Designing a nanobody against a cupin protein

The site on this cupin domain-containing protein from Salipaludibacillus agaradhaerens posed a problem of mixed chemistry. Its strands and loops set small and hydrophobic residues among acids, bases and histidines, so a binder had to cover nonpolar surface while accommodating polar groups. All structures and changes in binding described here were computed, not measured.

Target sequence: MLMEVAFKAGGIGESHSHLHEQISYCFKGKVAFHIDGETLRIHAGQSVVIPSHTEHGVTALEDNTLRDAFTPLRQELLNT

Starting nanobody: QVQLVESGGGLVQAGGTLKLSCAASGSISNAVLVAWYRQAPGKQRELVASIDSEDDTFYADSVKGRFTISKDNAENTLYLRMNSLKPEDTAVYYCKAIYPKRRRFVEYWGQGTQVTVSS

Here is the predicted structure of the unmutated complex.
């Protein structure tokens, strides 16, 4: 599943976690991610992987556009 | 908690210069972003300028070339030098800082300083 997200500079996304693994690609601008207690900065042309069940937040260092891809976790197949 | 206190506002004629300061009670070198915002009466608060922890700066188109943001990490102070002031720059100017704190980003705001530019 692909989503487009845009923040104005100085905007803050709430910290949360989810089941799906997420790849966030910075199409334009610059953002900071706070992933499981660590701060990572990405600018245009860079991406970050957010593992499943990992708390993360985002803030815009510049006006930006992110493209987020989510992959399903097949956890139930690992119980054998 | 971080407290931010703005100073340096006032009344100035068009074409004039002001320098705003924002003193932080905590380390601004730990902030991922520090910024100046402004709000004119009846309008939404807007970003004027920002500087991040990598010293990359951003300016709103309306102030680019006239305003300069800077910071002094040793003094925990953010500055905004405003040249060639216009009546349209009249607003309350706010300092903002964003910190990584445990599991989220947290923002702190100052109380604001009035800038009035007469024509």

Residues were numbered sequentially along each chain, without an antibody scheme. Each design made swaps in the reference, the best nanobody so far, and was compared with it. Swaps were carried forward only when a design became the reference.

L33F in CDR1 with E107D in CDR3 was predicted to bind better and became the reference. Leucine had touched only target L61, whereas the broader phenylalanine also covered A9 and G10, small residues that plausibly left room for a ring. Either acid at 107 lay against target I12.

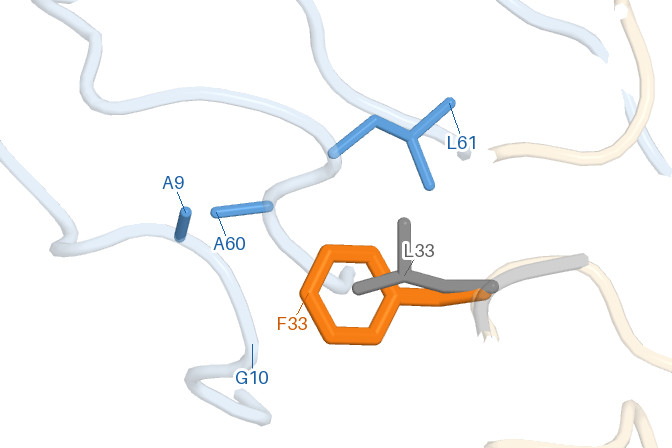
L33F beside target A9, G10 and L61, with the old side chain gray, the new one orange and target residues blue. The close-ups each come from a single predicted structure, whose polar contacts are dashed; the text counts only contacts that most of the models share.

F33T with the CDR2 swap S53Y scored far below the reference. The ring had covered target A9, G10 and L61, and the serine had hydrogen-bonded to target R41. The variant could not be placed reliably, leaving its contacts unknown.

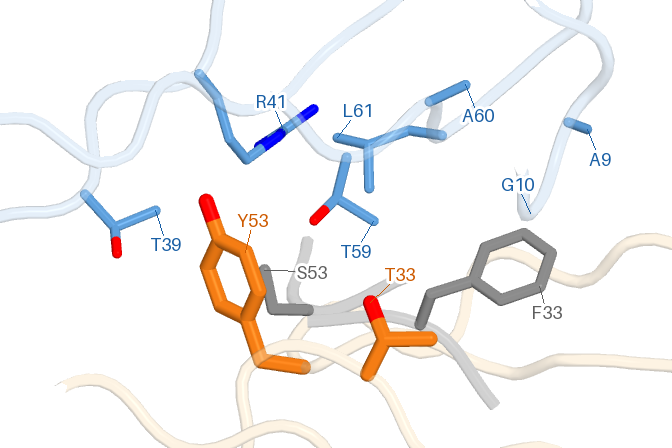
F33T and S53Y with target A9, G10, R41 and L61.

F105L and D107S, both in CDR3, were expected to reduce affinity sharply. Leucine still met target I12, H34, G57 and V58 but no longer reached the target's A32, F33 or T59, while serine only grazed I12. Either swap could have been responsible.

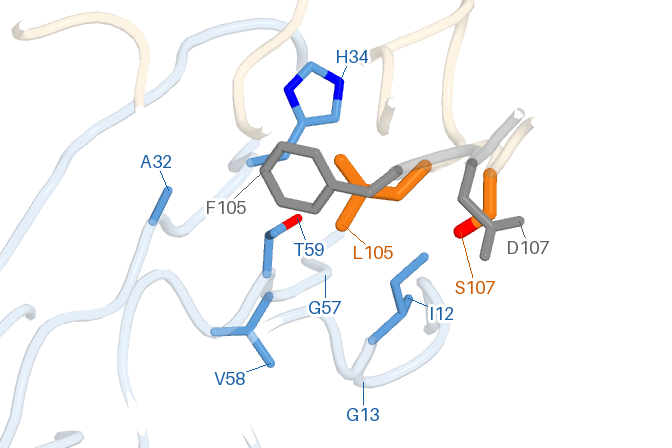
F105L and D107S near target I12, H34 and T59.

S50K in CDR2 with R103L in CDR3 was predicted to be harmless, with no gain. Lysine gave a previously idle position a hydrogen bond to the backbone of target L61. Leucine preserved arginine's contact with target E55 and its bond to S15, which came from the binder's backbone and so needed no particular side chain.

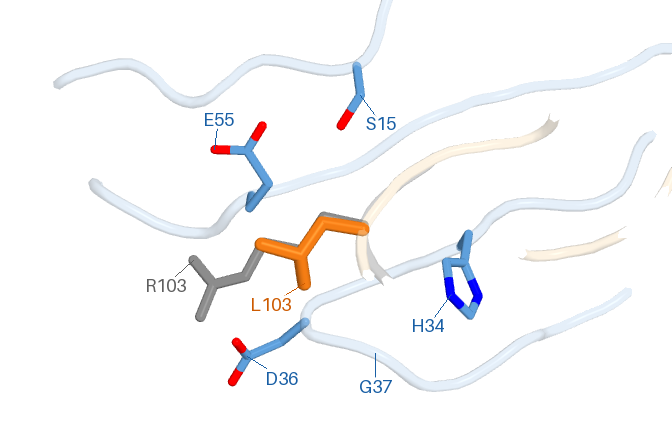
R103L near target S15 and E55.

E54D in CDR2 with F105G scored above the reference and replaced it. The shorter acid kept its salt bridge to target K30 and added one to R41, giving up a hydrogen bond to H43. Glycine surrendered the ring's broad contacts, while binder R102 traded its bond to target H34 for a backbone pairing and salt bridge with D36. Better charge pairing or a resettled CDR3 may have outweighed the lost packing.

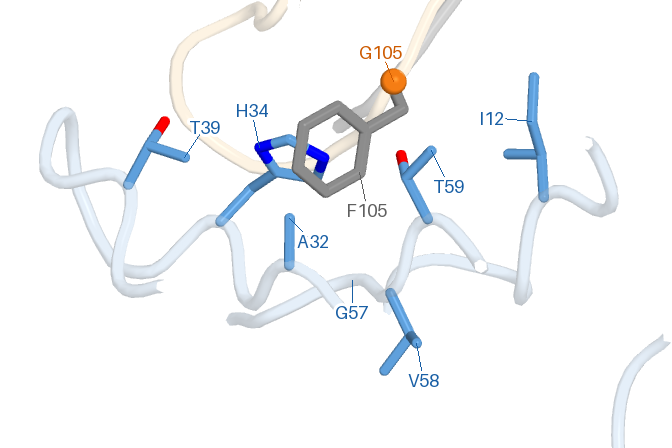
F105G over target I12, H34, V58 and T59.

V106E in CDR3 scored level with the reference. Both side chains only brushed target I12, which probably left the new charge little to affect.

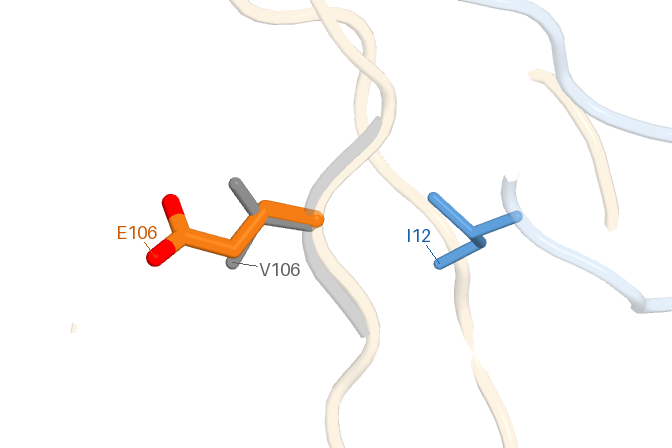
V106E beside target I12.

R103P with D107S was predicted to bind far worse. Proline, which has neither a charge nor a backbone NH, lost the salt bridge to target E55 and the bond to S15. Neighbouring binder R102 lost its backbone pairing with target D36 and G37, and serine again made little contact with I12. D107S had now appeared in two poor designs, though never alone.

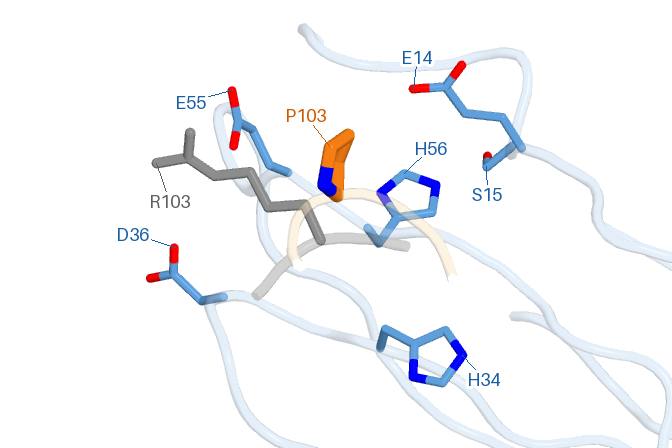
R103P near target S15, D36 and E55.

The CDR3 swaps K96T and G105Q scored far below the reference. Lysine had bonded to the backbone of target G10, and glycine had sat lightly by I12, H34 and T59. Threonine may have been too short or glutamine too bulky, but no dependable complex emerged to show either.

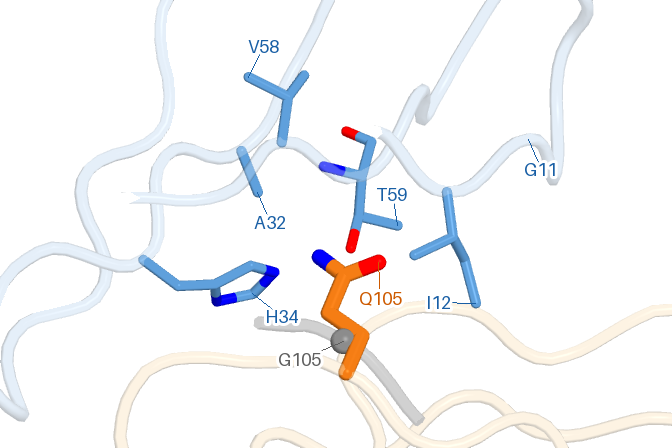
G105Q laid onto the earlier design's pose, near target I12, H34 and T59.

P100L with R103S, also in CDR3, was expected to reduce affinity. Both new side chains touched target H34, and serine kept the backbone bonds to S15 and G57. However, the salt bridge to target E55 disappeared, and binder R102 let go of target D36, a possible source of the decline.

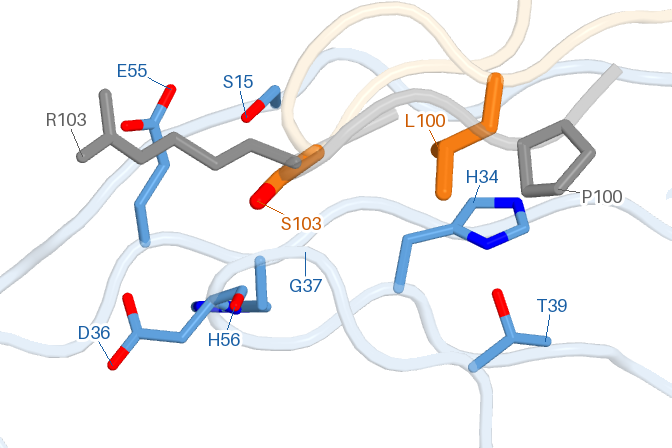
R103S and P100L with target S15, H34, D36 and E55.

D54I with D107Y was predicted to be very harmful. Isoleucine still leaned on target R41 but could not form aspartate's salt bridges to K30 and R41. Tyrosine maintained contact with target I12, so the lost charge was the more visible explanation, though not an isolated one.

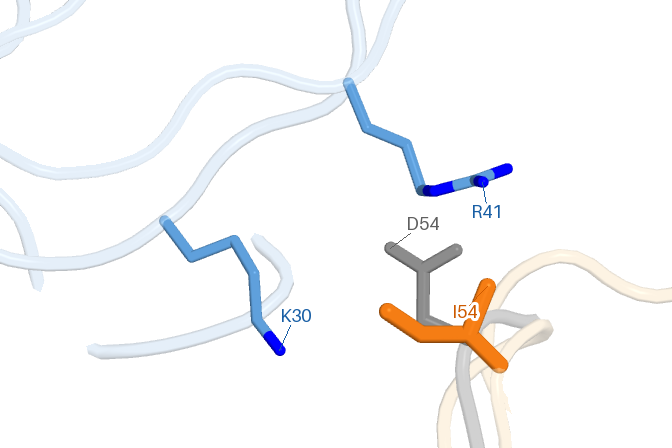
D54I beside target K30 and R41.

D54S alone scored far below the reference. Serine made no stable contact where aspartate had bridged target K30 and R41, suggesting that a neutral hydroxyl could not replace a carboxylate at this basic patch.

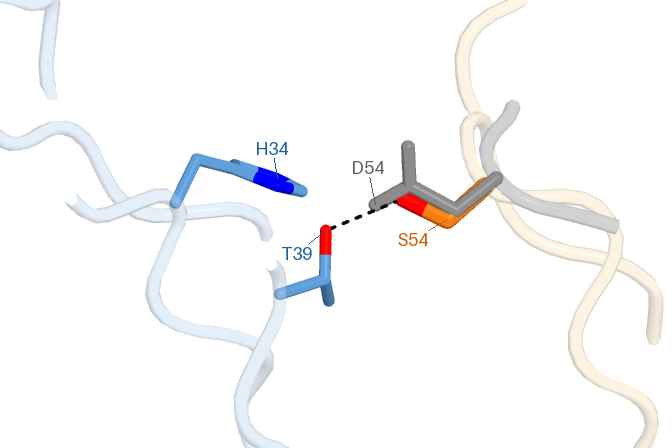
D54S with the old binder laid onto the new pose, showing target H34 and T39.

R103T was expected to enhance affinity and became the reference. Threonine gave up the salt bridge to target E55 but still rested against it, retained the backbone bonds to S15 and G57, and added a side-chain hydrogen bond to S15. A hydroxyl held on a short, branched side chain apparently suited this polar spot.

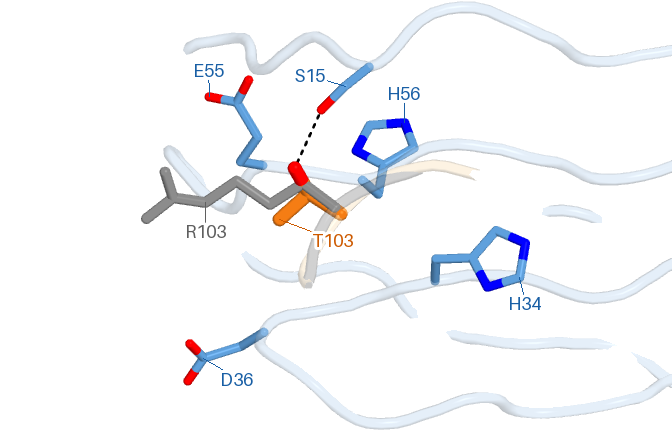
R103T near target S15, E55 and H56.

V32I in CDR1 left predicted binding about unchanged. Valine had touched target H34 and T59, whereas isoleucine met only T59, and binder S53 lost its bond to target R41. These small losses seemed tolerable.

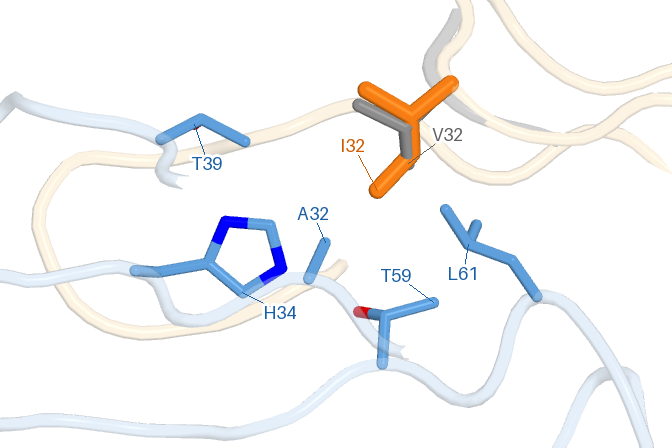
V32I near target H34, T59 and L61.

Combining V32I with K101R in CDR3 also scored alongside the reference. Isoleucine again met target T59, and arginine, like lysine, only skimmed H34. A new backbone bond from binder G105 to target H34 brought no evident benefit.

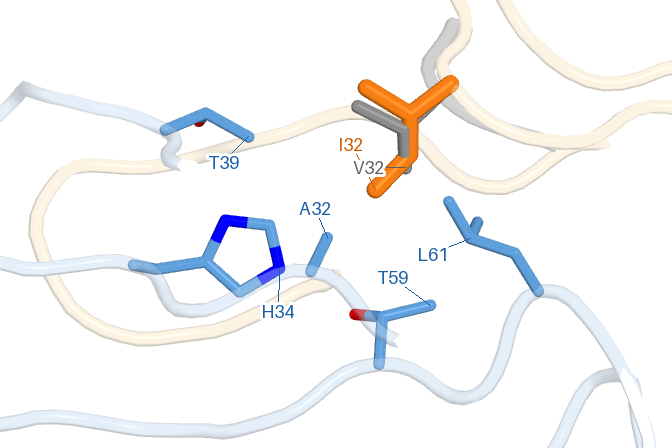
V32I with target A32, H34 and T59.

P100N with G105N was predicted to bind much worse. Where proline and glycine had made scant contact, both asparagines hydrogen-bonded to target H34, and N105 also bonded to target T59 and V58. Yet binder R102 lost its backbone pairing with target D36 and G37, and binder F33 left target A9. The new bonds may have come at the cost of the wider fit.

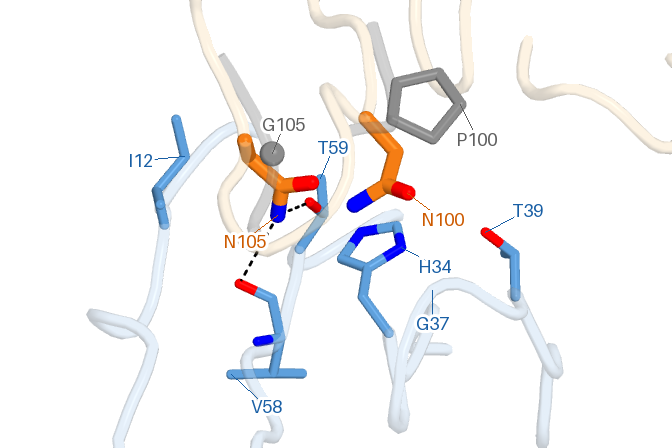
G105N and P100N near target H34, V58 and T59.

D52N in CDR2 with P100V scored far below the reference. The neutral amide stayed against target L61 but lost the salt bridge to K30. Valine pressed closer to target H34 than proline had, while binder R102 lost its backbone bond to target D36. Lost charge and a disturbed loop were both plausible causes.

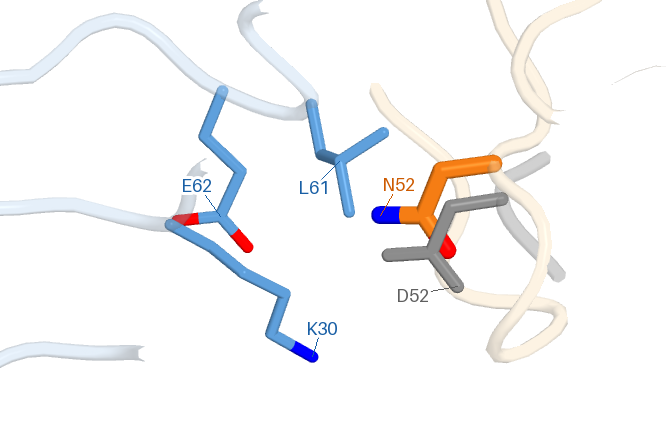
D52N beside target K30, L61 and E62.

D54S, repeated on the reference carrying T103, was again predicted to be very harmful. The salt bridges to target K30 and R41 gave way to a faint touch on R41, reinforcing the case for an acid here.

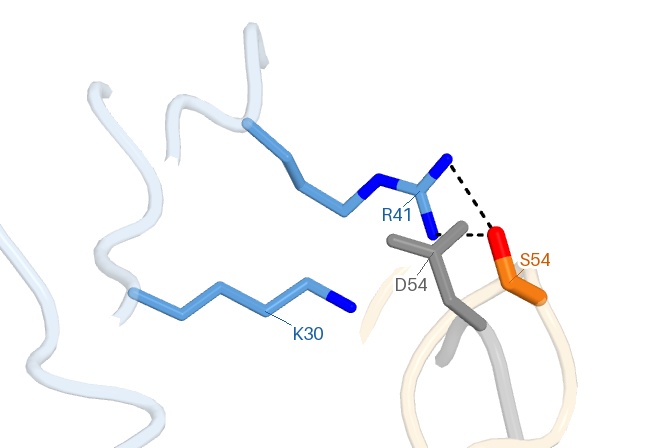
D54S beside target K30 and R41.

The reversion F33L was predicted to bind worse. Leucine held target L61 but lost A9 and G10, and a new contact from binder L47 to target A9 did not compensate. This single swap supported a contribution from the ring itself.

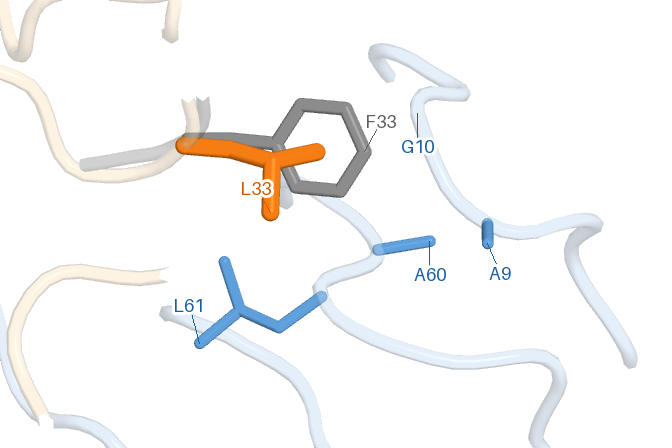
F33L near target A9, G10 and L61.

V32Q was expected to reduce affinity greatly. Valine's contacts with target H34 and T59 became glancing ones with H34 and T39, and the nanobody shifted on the target. Since isoleucine had been tolerated, this position seemed to prefer a compact hydrophobic side chain to a long polar one.

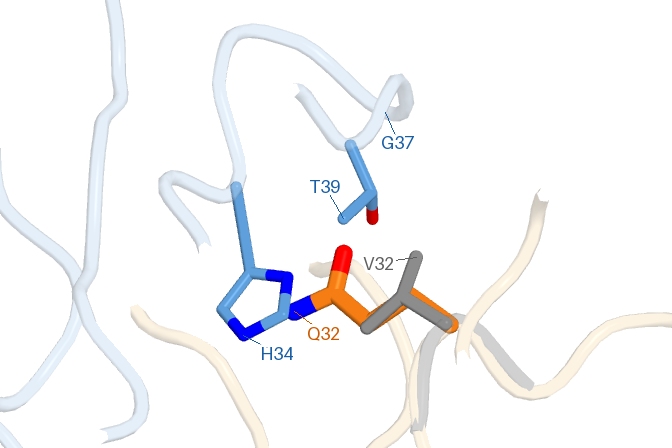
V32Q with the old binder laid onto the new pose, showing target H34, G37 and T39.

The best design was the reference established by R103T, carrying L33F, E54D, R103T, F105G and E107D. It was predicted to bind far better than the starting nanobody, with a confidently modelled interface.

Final nanobody: QVQLVESGGGLVQAGGTLKLSCAASGSISNAVFVAWYRQAPGKQRELVASIDSDDDTFYADSVKGRFTISKDNAENTLYLRMNSLKPEDTAVYYCKAIYPKRTRGVDYWGQGTQVTVSS

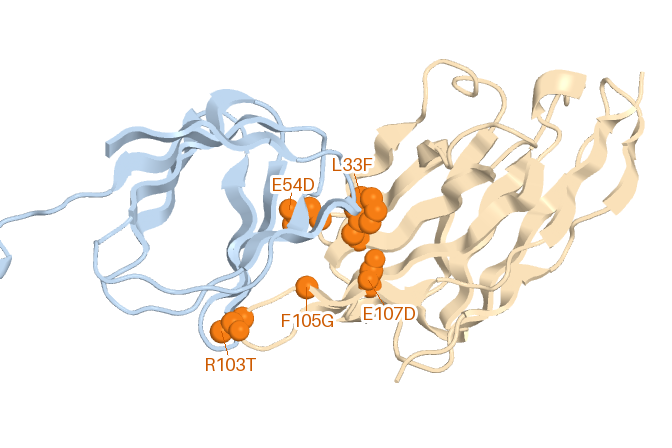
The final complex, with the target pale blue, the binder pale orange and side chains that differ from the start as orange spheres.

Overall, the predictions favored an acidic CDR2, with binder D52, D54 and D56 around target K30, and D54 and S53 engaging target R41. In CDR1 they favored an aromatic ring at 33 over target A9, G10 and L61, and valine or isoleucine at 32 against target T59. In CDR3 they favored threonine at 103 beside target S15, and a loop that let binder R102 pair with target D36 and G37. Binder K96, P100, G105 and D107 belonged to the preferred arrangement but were never changed alone. Binder I98, against target G10, I12 and T59, and binder R104, paired with target E14, went untested.

The predictions argued most clearly against removing the charge at 54, shrinking the side chain at 33 or placing glutamine at 32. More tentatively, they disfavored swaps at 100 and 105 that gained local contacts while the R102 backbone pairing was lost.